# Reading a nanobody's interface with an Imm42 immunity protein

The target is an Imm42 family immunity protein from Pseudomonadota, and the sequence used here may be just one domain of it. Its binding site combines helical surface with neighbouring loops, presenting hydrophobic side chains alongside polar and acidic ones.

Target sequence: MIIGDTSKIAVQLEYIIDLLSPSGMFNFIIDEELIPGKGTVTDLYTVITFLKTSLIEGKQRLKVNLITDIGNIPLSNLDFSDGGHESLIYLDLGELANRGQVFYLGFDGEEERLIFSLDNEETYQEKRYPRGTIEQLINSLPEPSNLRIIRKNQMITTTDVVY

The starting binder, a 125-residue nanobody (VHH): QVQLVESGGGVVQPGRSLRLSCAASGSTFIIHSMGWYRQAPGKQRELVASIEGLLGITNYADSVKGRFTISRDNSKNTMYLQMNSLKPEDTAVYYCYAFIEDLDDIENPGPHLYWGQGTQVTVSS

Residues are numbered sequentially along each chain, without an antibody numbering scheme. Every structure and outcome here comes from a prediction model, and none is a laboratory measurement. Each round makes a substitution in the baseline, the best design so far, and is compared with it.

## Round 1: Y97L

What happens when Y97, in the binder's CDR3, becomes leucine?

Result: The variant is expected to be a much weaker binder. Y97 rests against target T46 and F50, but with leucine the model cannot place the nanobody reliably. Hydrophobicity alone seems insufficient, perhaps because leucine lacks the ring's reach and flat face. Y97 stays.

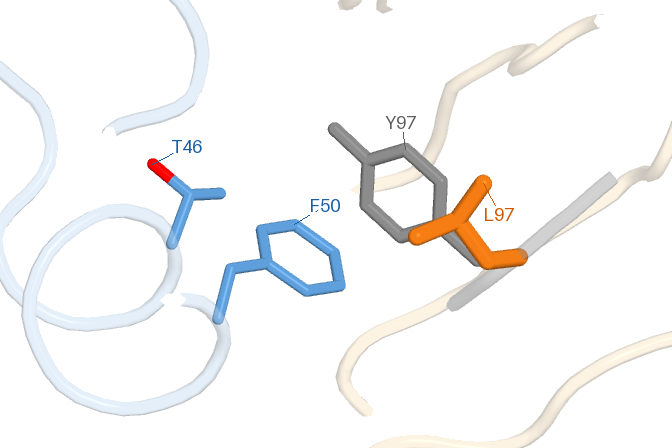
Y97L laid onto the earlier pose near target T46 and F50, with the old side chain gray, the new one orange and target residues blue. The close-ups each come from a single predicted structure, whose polar contacts are dashed; a bond that most other predictions lack is treated as absent in the text.

## Round 2: Y97R

How does arginine fare at the same binder position?

Result: Predicted affinity decreases sharply, and again no trustworthy pose emerges. Arginine is long, but it would bring a charge to target T46 and F50, neither of which can neutralize it. The baseline is unchanged.

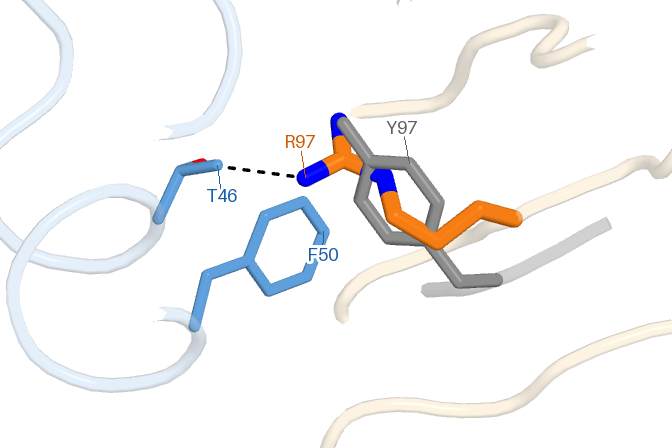
Y97R with target T46 and F50.

## Round 3: F99Q

What does glutamine do in place of F99, also in the binder's CDR3?

Result: It is expected to hurt badly. F99 lies against Y45, T46, T49 and F50 on a target helix, whereas the variant's binding geometry is uncertain. A flexible, polar amide is probably a poor stand-in for a nonpolar ring here, and F99 is retained.

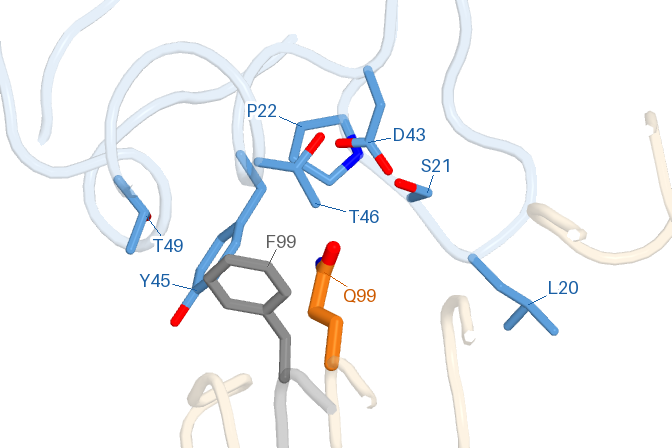
F99Q with target residues including Y45, T46 and T49.

## Round 4: L55K

In the binder's CDR2, what follows from changing L55 to lysine?

Result: This design is predicted to bind far worse. L55 touches target L19, and the lysine variant yields no dependable pose. Trading a leucine pairing for a charge may be costly, though so modest a contact hardly explains the size of the drop. L55 remains.

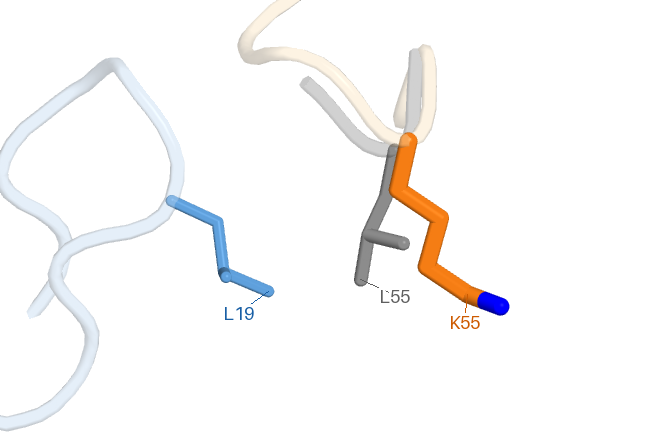
L55K laid onto the earlier pose beside target L19.

## Round 5: F99Y

How does the binder respond to tyrosine at position 99?

Result: F99Y is a much poorer predicted binder, and its placement on the target is unresolved. Tyrosine adds only a hydroxyl, so the space among target Y45, T46, T49 and F50 may be too tight or too nonpolar for it. The baseline keeps phenylalanine.

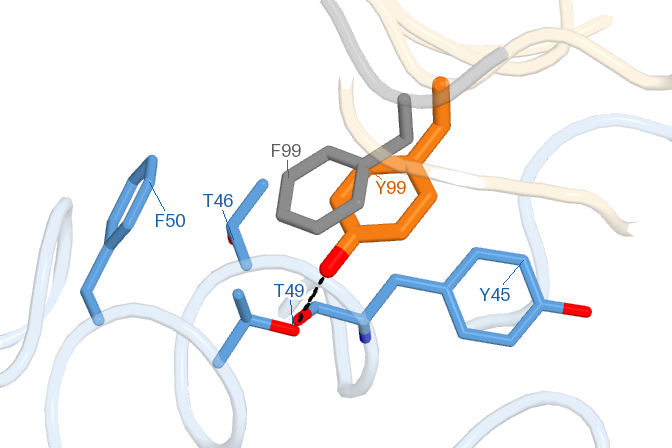
F99Y with target Y45, T46, T49 and F50.

## Round 6: F99L

And what about leucine at binder position 99?

Result: Predicted affinity decreases. L99 still meets target Y45 but loses T46, T49 and F50. Binder Y97 also leaves T46, and a new hydrogen bond from binder D62 to target N120 does not appear to compensate. Leucine's milder penalty, compared with glutamine and tyrosine, suggests that this spot prefers a nonpolar side chain, ideally of phenylalanine's shape. F99L is dropped.

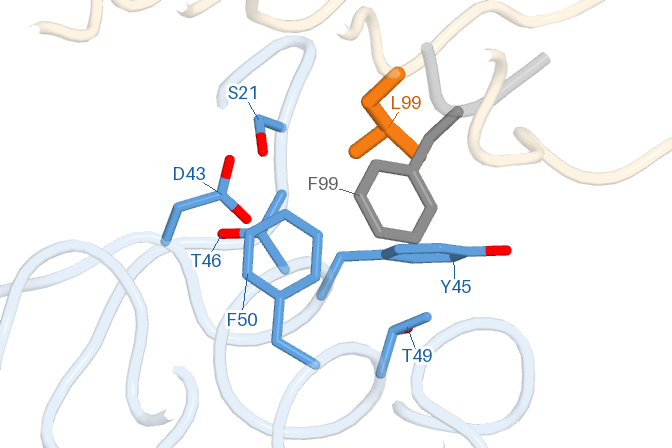
F99L with target residues including Y45, T46, T49 and F50.

## Round 7: L54K

What is the effect of lysine in place of the binder's CDR2 residue L54?

Result: The substitution is expected to help. Like leucine, K54 lies against target L19 and L20, although the backbone hydrogen bond to L19 disappears. Nearby, binder E52 gains contact with L19 and a hydrogen bond to the L20 backbone.

Lysine's hydrocarbon stem can preserve packing while its charged tip stays in water. No salt bridge appears, so the benefit may come from CDR2 settling differently. L54K enters the baseline.

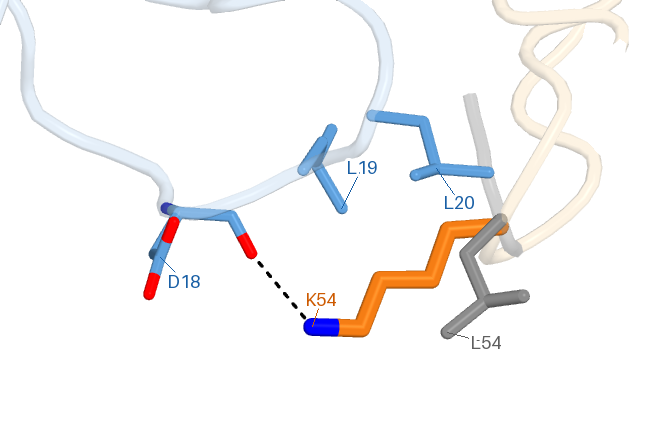
L54K with target D18, L19 and L20.

## Round 8: I57V

What comes of changing I57, in the binder's CDR2, to valine?

Result: The variant is predicted to bind worse. I57 only grazes target L19, and V57 makes no lasting target contact. Binder S33 gains a hydrogen bond to target D43, but binder S50 loses one to target E95, and binder H32 no longer packs against target Y45. These distributed changes hint that isoleucine supports the loop's shape. I57 is kept.

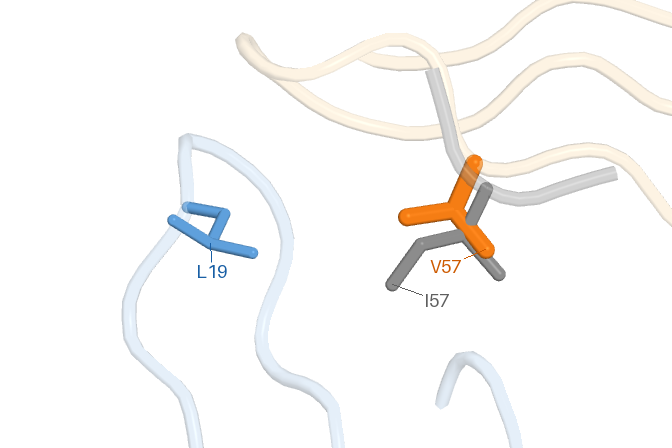
I57V near target L19.

## Round 9: E52F

How does phenylalanine compare with glutamate at binder position 52, in CDR2?

Result: Predicted affinity is essentially unchanged. E52 touches target L19 and hydrogen-bonds to the backbone at L20 and S21. F52 instead sits against target S23, T42, D43 and E95. New packing plausibly offsets the lost hydrogen bonds, and the baseline stands.

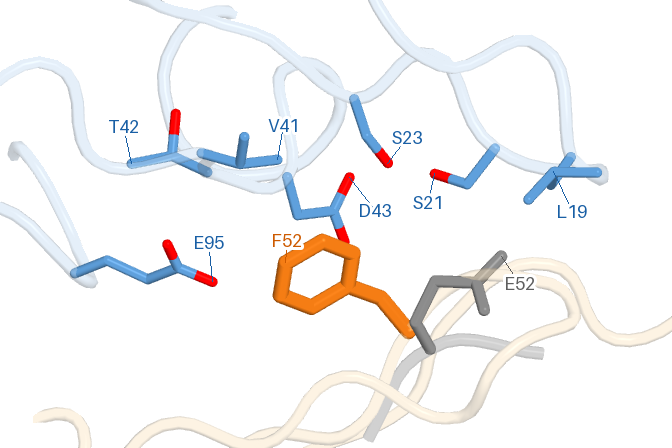
E52F with target residues including L19, S23, T42, D43 and E95.

## Round 10: H32M

What if H32, in the binder's CDR1, becomes methionine?

Result: The design is expected to bind about as well as the baseline. H32 packs against target L20 and Y45 and hydrogen-bonds to both, while M32 retains only the L20 packing. Those hydrogen bonds may therefore add little net stability. H32M is not carried forward.

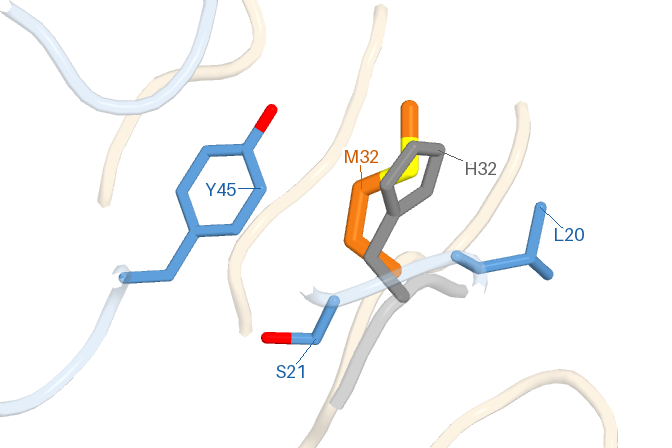
H32M with target L20, S21 and Y45.

## Round 11: N59K

What does lysine do at the binder's CDR2 position 59?

Result: It makes no appreciable difference to predicted binding. K59 keeps the asparagine's contact with target E95 and adds a salt bridge to it. However, it also approaches the positively charged target R99, and binder S50 loses its hydrogen bond to E95. These effects may cancel, and N59 stays.

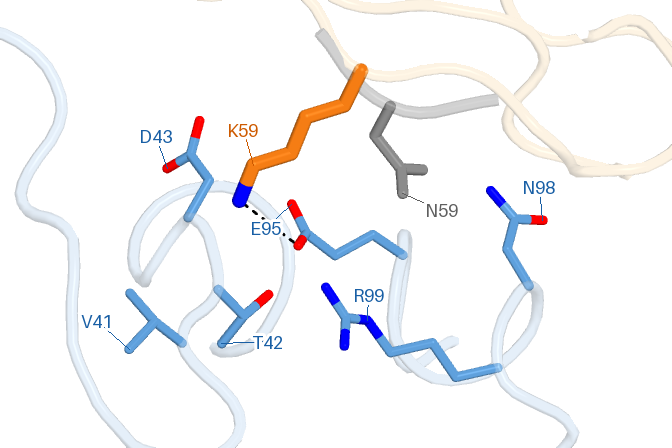
N59K with target residues including E95, N98 and R99.

## Round 12: E52R

What happens when binder position 52 switches from glutamate to arginine?

Result: E52R is expected to be a stronger binder. The residue gives up its contacts with target L19 to S21. Instead, R52 packs against target P22, T42 and D43, hydrogen-bonds to S23 and forms a salt bridge with E95. Binder S33 gains a hydrogen bond to D43, while binder K54 leaves L19 and L20.

Phenylalanine reaches much the same patch with no predicted gain, which suggests that a positive charge near the acidic D43 and E95 matters. E52R joins L54K in the baseline.

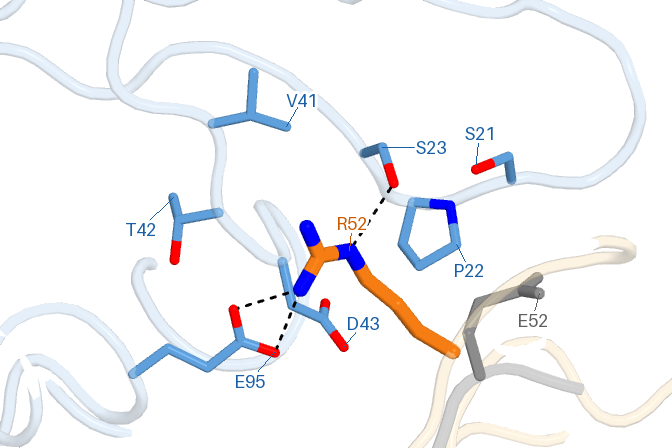
E52R with target residues including P22, S23, T42, D43 and E95.

## Round 13: Y97H

Back in CDR3, how does histidine serve at binder position 97?

Result: Predicted affinity falls. H97 holds on to target F50 but loses T46, and binder L47 loses its backbone hydrogen bond to target N98. Together with the leucine and arginine variants, this suggests that the site favors a ring, and one large enough to span T46 and F50. Y97 remains.

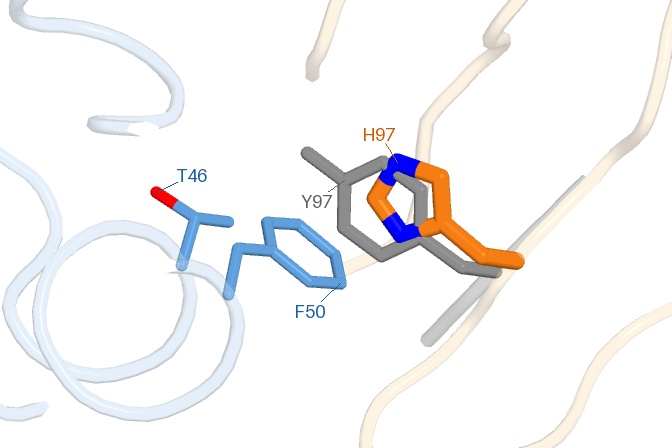
Y97H with target T46 and F50.

## Round 14: G53Y

What follows when G53, in the binder's CDR2, becomes tyrosine?

Result: Predicted binding stays about level. Glycine only skims target L20, S21 and P22, and tyrosine finds no stable partner on the target. The added bulk seems tolerated but unused, so G53 is retained.

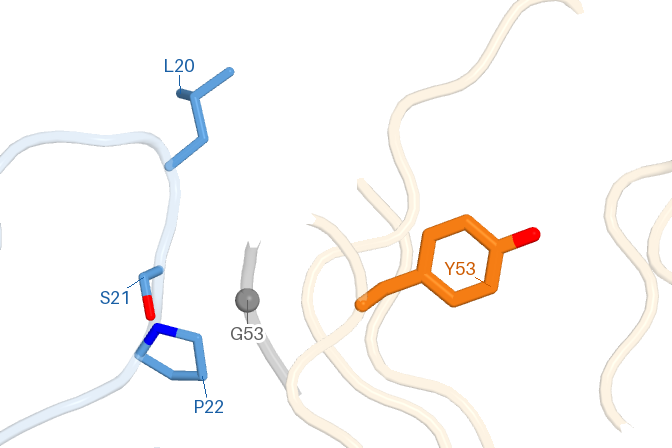
G53Y near target L20, S21 and P22.

## Round 15: R52Y

How does tyrosine compare with arginine at binder position 52?

Result: The substitution is expected to hurt. Y52 still packs against target P22, T42 and D43, but a neutral hydrogen bond and packing replace the salt bridge to E95. The hydrogen bond to target S23 is lost, as is binder S50's to E95. Charge again seems to supply something that packing does not, and R52 stays.

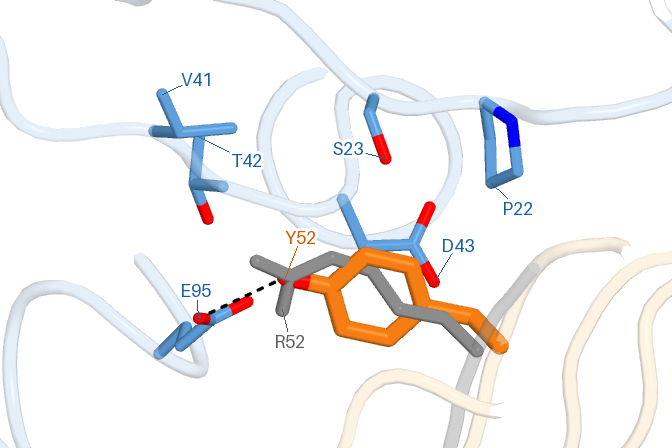
R52Y with target residues including P22, S23, T42, D43 and E95.

## What this target wants from a binder

The best design is E52R+L54K, which has a confidently modelled interface and is predicted to bind far better than the starting nanobody.

Final sequence: QVQLVESGGGVVQPGRSLRLSCAASGSTFIIHSMGWYRQAPGKQRELVASIRGKLGITNYADSVKGRFTISRDNSKNTMYLQMNSLKPEDTAVYYCYAFIEDLDDIENPGPHLYWGQGTQVTVSS

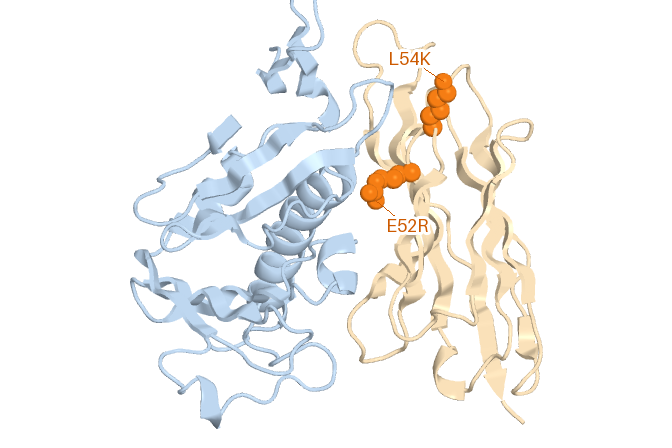
The whole final complex, with the target pale blue, the binder pale orange and the side chains that differ from the start as orange spheres.

The predictions favor aromatic packing on the target helix bearing Y45, T46, T49 and F50, specifically tyrosine at binder position 97 and phenylalanine at 99. Binder P111, L113 and W115 extend this surface, while framework residues Y37, R45 and L47 engage target D92, E57 and N98, respectively. None of these supporting positions is varied here.

At the acidic patch around target D43 and E95, the predictions favor arginine at binder position 52, accompanied by hydrogen bonds from binder S33 and S50. Lysine is preferred to leucine at binder position 54, although it has no steady target contact in the final model. Binder positions 32, 53 and 59 tolerate the substitutions tried without a predicted gain.

The models argue against shrinking either CDR3 ring, making position 99 more polar, shortening binder I57 or putting lysine at 55. Positive charge is favored only in particular places: the same leucine-to-lysine change has opposite predicted effects at neighbouring binder positions 54 and 55.